The target is a bacterial DUF4926 domain-containing protein.

Target sequence: MFKELDIAVLRRDVPEHDLKSGDIGAIVHCYDVGEMYEVEFVDAGGKTVALLTLGAADIRAMDGSEILHVRGLEKAAA

Starting antibody Fv, numbered sequentially along VH and along VL: VH: EVQLQQSGAELVKPGASVKLSCTASGFTYPFFFFHWVKQRPEKGLEWIGRIILNYGDTKYDPKFQDKATITADTSSNTAYLQLSSLTSEDTAVYYCAGREISPRVYWGQGTTLTVSS VL: DIQMTQSPASLSASVGETVTITCRASGNIRRRLAWYQQKQGKSPQLLVYNSDFLADGVPSRFSGSGSGTQYSLKINSLQPEDFGSYYCQHNNGDPWTFGGGTKLEIK

All structures and binding effects described here were computed, and none was measured.

## Variant 1: VH 54 and 104

VH Asn54→Glu + VH Arg104→Lys replaced two residues with no lasting hold on the target. The predicted outcome was a gain in binding, and both substitutions were carried forward.

Neither new side chain settled against the target, but VH Phe31 gained contact with target Gly55, and VH Ile101 with target Leu54. Any benefit was probably indirect, through the seating of the loops.

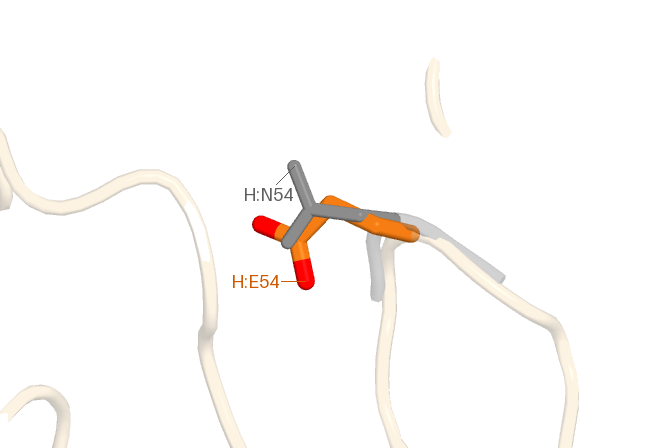
VH Asn54→Glu, with the old side chain gray and the new one orange; target residues, blue in the close-ups, are too distant to appear here. These views use one predicted model apiece and draw its polar contacts as dashes; the text follows the consensus of the predictions, so the two can differ.

## Variant 2: VL 32 and 92

In VL Arg32→Gly + VL Asn92→Asp, the arginine had lain against target Val28 and Leu51 and formed a salt bridge with Glu40, while the asparagine grazed the nearby surface. Relative to the best design so far, the pair seemed to strongly disfavor the modelled complex.

Glycine kept only a faint contact with target Leu51, and the aspartate sat near target Glu38. Losing a salt bridge while adding negative charge plausibly suited this acidic patch poorly.

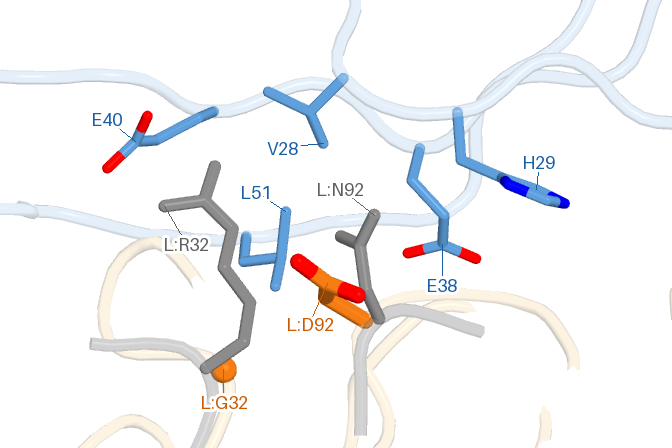
VL Arg32→Gly + VL Asn92→Asp with target Val28, His29, Glu38, Glu40 and Leu51.

## Variant 3: VH 31 and 100

VH Phe31→Tyr + VH Glu100→Leu changed a ring resting on target Met36 and Gly55 and a glutamate that skimmed Thr53. The resulting interface was predicted to be less stable.

The tyrosine kept target Met36 but traded Gly55 for Thr53 and Leu54, and the leucine stayed peripheral. VH Ile101 lost target Leu54 and VL Phe53 lost Val49, suggesting a small shift in fit.

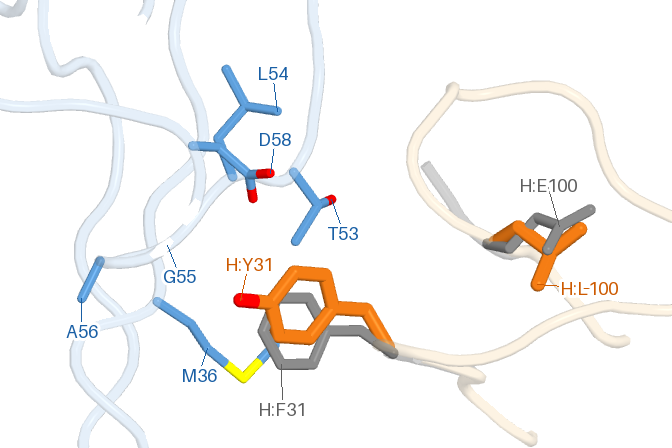
VH Phe31→Tyr + VH Glu100→Leu near target Met36, Thr53, Leu54 and Gly55.

## Variant 4: VH 50 and 103

VH Arg50→Ile + VH Pro103→Met altered residues lightly touching target Tyr31 and Leu51, respectively. In silico, this looked like a major downgrade.

Isoleucine made no lasting contact, and methionine only brushed its surroundings. Despite new contacts nearby, VH Phe33 lost target Tyr31 and VH Ile52 lost Met36. The original pair may have supported the loops that grip this surface.

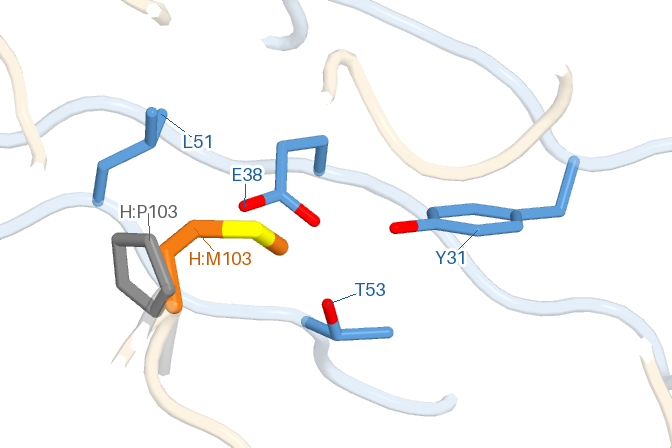
VH Pro103→Met among target Tyr31, Glu38, Leu51 and Thr53.

## Variant 5: VH 103 and VL 50

VH Pro103→Gly + VL Asn50→Arg replaced two residues at the edge of target Leu51, the asparagine also grazing Thr48. Engagement with the target was expected to be severely impaired.

The arginine leaned on target Thr48, but the glycine lost touch. VH Arg99 lost its hydrogen bond to target Tyr31, and VH Ile101 came away from Leu52 and Leu54. Proline restricts the backbone, so its removal may have loosened CDR-H3.

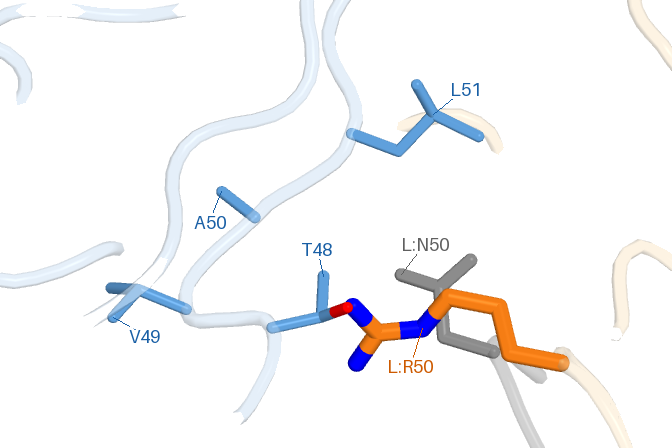
VL Asn50→Arg beside target Thr48, Val49, Ala50 and Leu51.

## Variant 6: VH 29 and 99, VL 50

Next came VH Tyr29→Ser + VH Arg99→Leu + VL Asn50→Leu. The tyrosine had hydrogen-bonded to target Asp58 and the Thr53 backbone. The arginine had bonded to target Tyr31 and Thr53 and paired with Glu38, while the asparagine was marginal. Together they were a large predicted setback.

Both VH positions lost their contacts. VL Leu50 nestled against target Thr48, Ala50 and Leu51, but that packing apparently could not make up for the lost polar network.

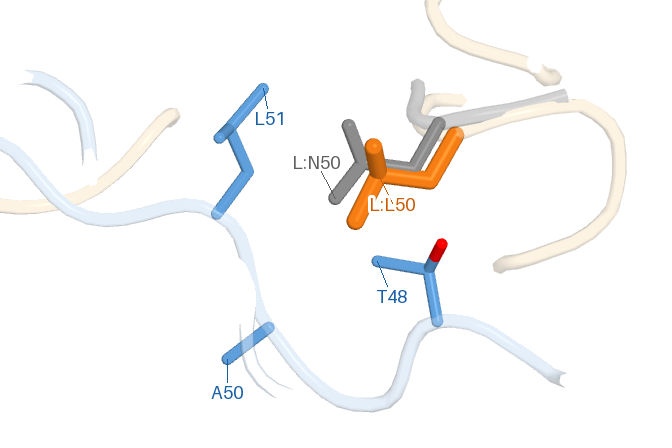
VL Asn50→Leu against target Thr48, Ala50 and Leu51.

## Variant 7: VH 50, VL 50 and 92

VH Arg50→Tyr + VL Asn50→Ser + VL Asn92→Gly changed three residues with glancing contacts, near target Tyr31, Thr48 and His29, respectively. The computed outcome was a large loss of binding.

The tyrosine settled on target Tyr31, while the two smaller residues stayed marginal. VH Arg99 lost its bond to that same Tyr31, and VL Arg32 its salt bridge with target Glu40. The new packing may have displaced more valuable polar interactions.

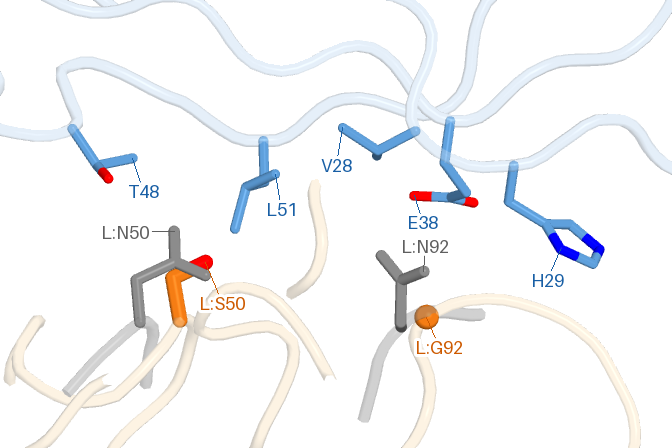
VL Asn50→Ser + VL Asn92→Gly near target Val28, His29, Glu38, Thr48 and Leu51.

## Variant 8: VH 101 and VL 91

In VH Ile101→Leu + VL Asn91→Asp, the isoleucine had rested on target Leu52 and Leu54, with a backbone-to-backbone hydrogen bond to Thr53. The asparagine had no persistent contact. The pair seemed to favor the modelled complex, and both were kept.

Leucine retained target Leu52 and the backbone bond but gave up Leu54, and the aspartate made no lasting contact. These contacts do not explain the gain.

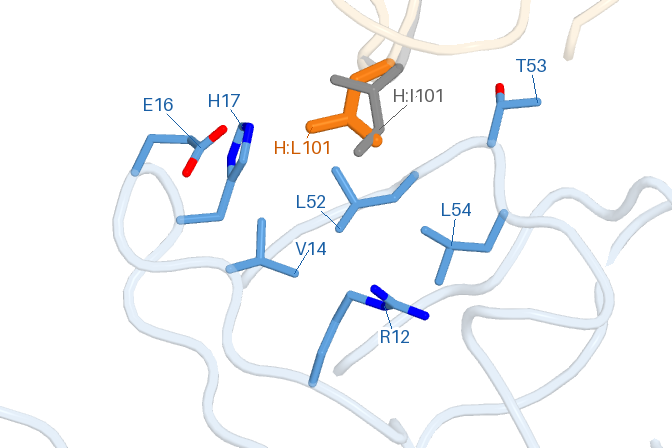
VH Ile101→Leu with target residues including His17, Leu52, Thr53 and Leu54.

## Variant 9: VH 102 and VL 30

VH Ser102→Thr + VL Arg30→Leu replaced a serine skimming target His17, Leu51 and Leu52 and an arginine that by then paired with Glu40. The modelled interface was about as stable as before, and neither substitution was kept.

Threonine sat much as serine had. Leucine lost the salt bridge, while VL Arg32 gained a hydrogen bond to the target Val28 backbone. The bridge was apparently dispensable or compensated.

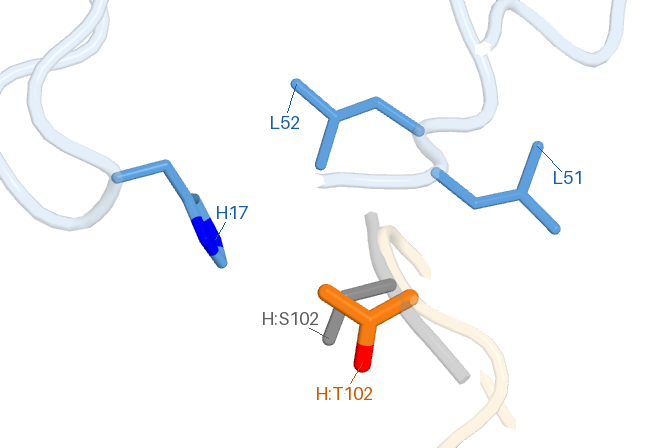
VH Ser102→Thr beside target His17, Leu51 and Leu52.

## Variant 10: VH 31 and VL 94

VH Phe31→Ser + VL Asp94→Thr removed the ring on target Met36 and Gly55 and an aspartate grazing His29 and Tyr31. Computationally, this looked like a steep downgrade.

Serine scarcely reached target Met36, and threonine lost contact. Uncovering the hydrophobic methionine probably contributed, though the substitutions were not separated.

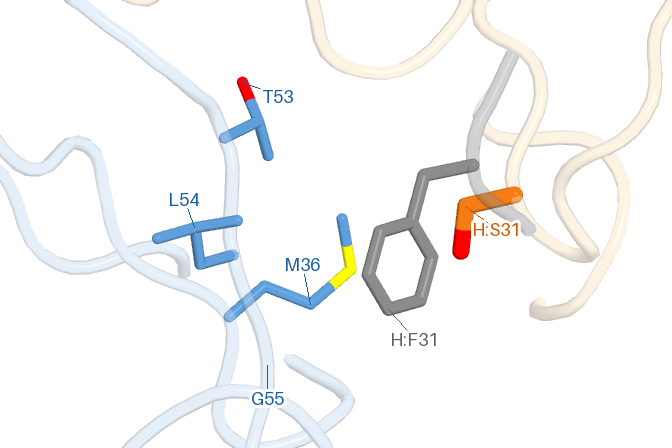
VH Phe31→Ser near target Met36, Thr53, Leu54 and Gly55.

## Variant 11: VH 55 and VL 53

VH Tyr55→Arg + VL Phe53→Leu replaced two aromatics, the first covering target Val33, Gly34 and Met36, the second Thr48 and Val49. Engagement was predicted to be badly impaired.

Arginine kept target Val33 and Met36 but not Gly34, and leucine disengaged. New polar contacts, including a salt bridge from VH Arg50 to target Asp32, apparently could not replace broad rings on these largely nonpolar patches.

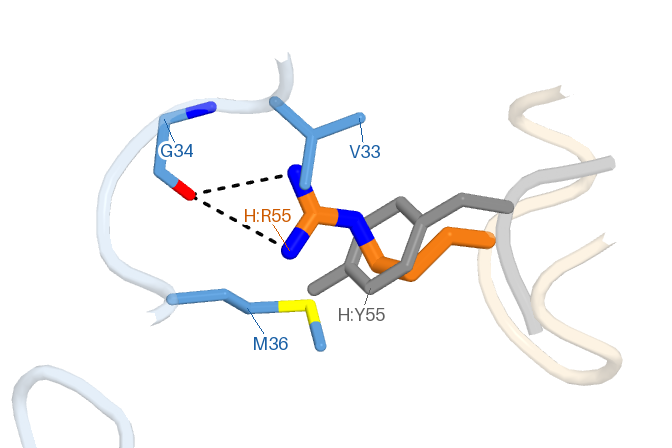
VH Tyr55→Arg over target Val33, Gly34 and Met36.

## Variant 12: VL 93 and 94

VL Gly93→Tyr + VL Asp94→Leu enlarged or made more hydrophobic two CDR-L3 residues that brushed target Tyr31, the aspartate also touching His29. This was a severe predicted setback.

No reliable binding arrangement emerged, so the new contacts are unknown. The loop may need glycine's flexibility or a polar residue beside it.

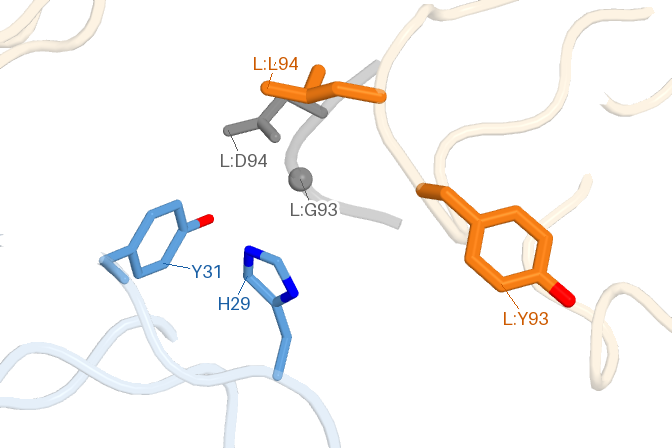
VL Gly93→Tyr + VL Asp94→Leu laid onto the earlier design's pose, near target His29 and Tyr31.

## Variant 13: VH 102 and VL 32

VH Ser102→Thr + VL Arg32→Tyr paired the earlier serine substitution with replacement of the arginine lying on target Val28 and Leu51. The predicted outcome was a large loss of binding.

Threonine pressed on target His17, while tyrosine kept the arginine's contacts and hydrogen-bonded to Glu40, so the contacts offer no clear explanation. As threonine was tolerated in variant 9, suspicion falls on removing positive charge near the glutamate.

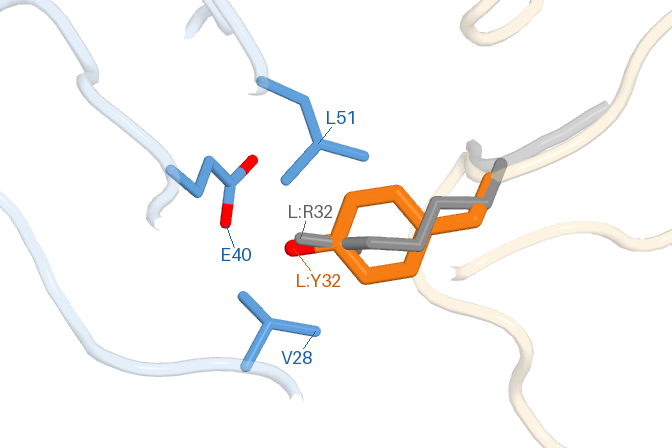
VL Arg32→Tyr with target Val28, Glu40 and Leu51.

## Variant 14: VH 33 and 102

VH Phe33→Tyr + VH Ser102→Gln changed the ring set among target Tyr31, Met36 and Thr53 and the serine bordering His17. Complex formation seemed strongly disfavored in the prediction.

The variant could not be placed on the target with confidence. Either the added hydroxyl or the longer glutamine may have crowded the interface.

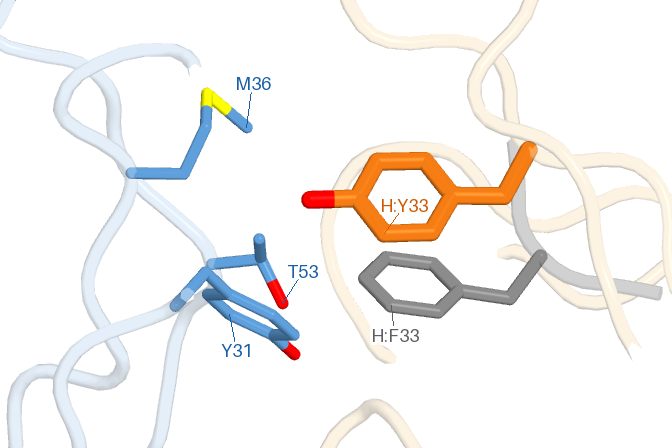
VH Phe33→Tyr with target Tyr31, Met36 and Thr53.

## Variant 15: VH 55 and 102, VL 95

In VH Tyr55→Phe + VH Ser102→Thr + VL Pro95→Phe, the tyrosine had covered target Val33, Gly34 and Met36, the serine was peripheral, and the proline had no lasting contact. The interface was predicted to be more stable, and all three were carried forward.

VH Phe55 covered the same patch without a hydroxyl, and VH Thr102 remained peripheral. VL Phe95 stayed off the target, but VL Asn92 and Asp94 gained hydrogen bonds to target His29. A reshaped CDR-L3 may have helped, although no substitution can be credited alone.

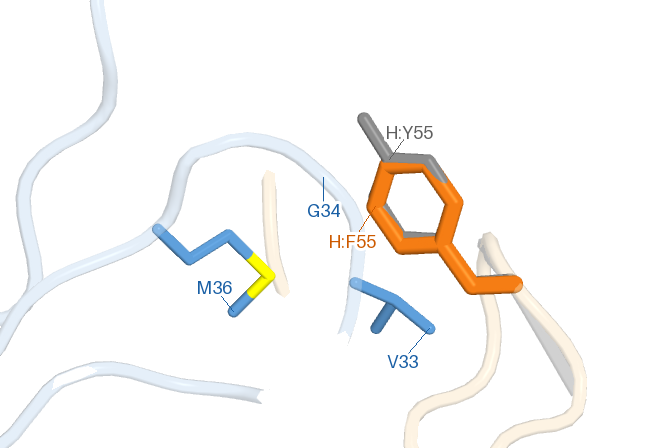
VH Tyr55→Phe over target Val33, Gly34 and Met36.

## Variant 16: VH 31, 57 and 99

VH Phe31→Glu + VH Asp57→Gly + VH Arg99→Tyr replaced the ring on target Met36, an aspartate touching Val33 close to like-charged Asp32, and the arginine bonded to Tyr31, Glu38 and Thr53. In silico, this looked like a major downgrade.

No dependable model of the complex resulted. Losing both hydrophobic cover and a salt bridge probably outweighed any relief of repulsion.

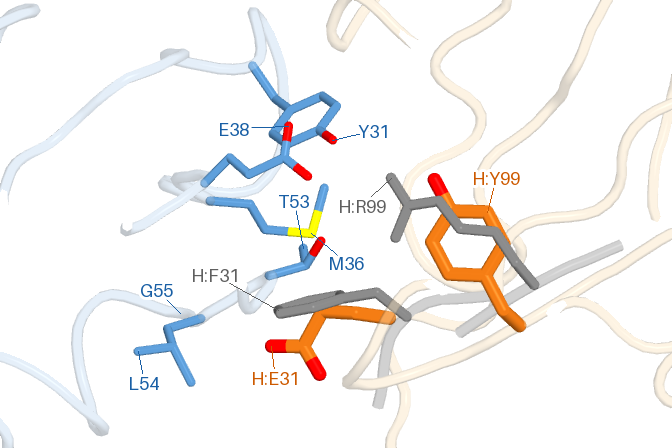
VH Phe31→Glu + VH Arg99→Tyr near target Tyr31, Met36, Glu38 and Thr53.

## The resulting design

Variant 15 was the best overall, with a confidently modelled interface and predicted binding far better than at the start.

Final sequence: VH: EVQLQQSGAELVKPGASVKLSCTASGFTYPFFFFHWVKQRPEKGLEWIGRIILEFGDTKYDPKFQDKATITADTSSNTAYLQLSSLTSEDTAVYYCAGRELTPKVYWGQGTTLTVSS VL: DIQMTQSPASLSASVGETVTITCRASGNIRRRLAWYQQKQGKSPQLLVYNSDFLADGVPSRFSGSGSGTQYSLKINSLQPEDFGSYYCQHDNGDFWTFGGGTKLEIK

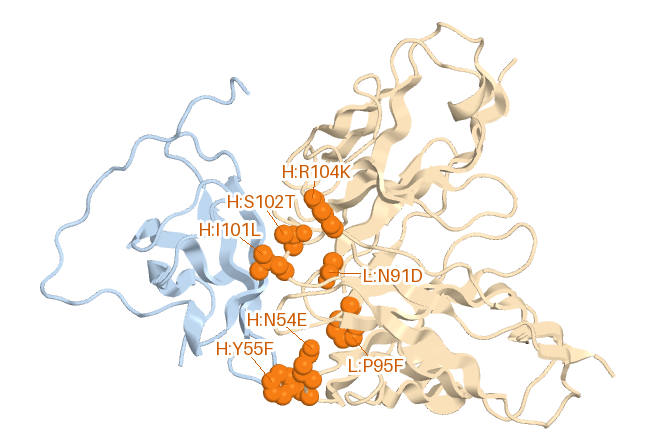
The final complex, target pale blue and binder pale orange, with side chains that differ from the start as orange spheres.

The predictions favor hydrophobic cover around target Met36, from phenylalanines at VH 31, 33 and 55 and from VH Ile52. They favor VH Arg99 pairing with target Glu38 and bonding to Tyr31 and Thr53, followed by an aliphatic VH 101 that rests on target Leu52 and pairs backbones with Thr53. On the light chain, they favor VL Arg32 on target Leu51, VL Phe53 on Thr48 and Val49, and polar VL 92 and 94 beside His29. Salt bridges from VH Lys59 to target Asp32 and from VL Asp52 to target Lys47 were also modelled, but never tested by substitution.

Substitutions came in groups, so single-position lessons remain inferences. Still, the predictions argue against shrinking or charging the aromatics, adding hydroxyls at VH 31 or 33, and removing VH Arg99 or VL Arg32. They also discourage replacing VH Arg50, VH Pro103, VL Asn50 or VL Gly93, however light their contacts. The predicted gains combined conservative changes at the interface with substitutions just outside it.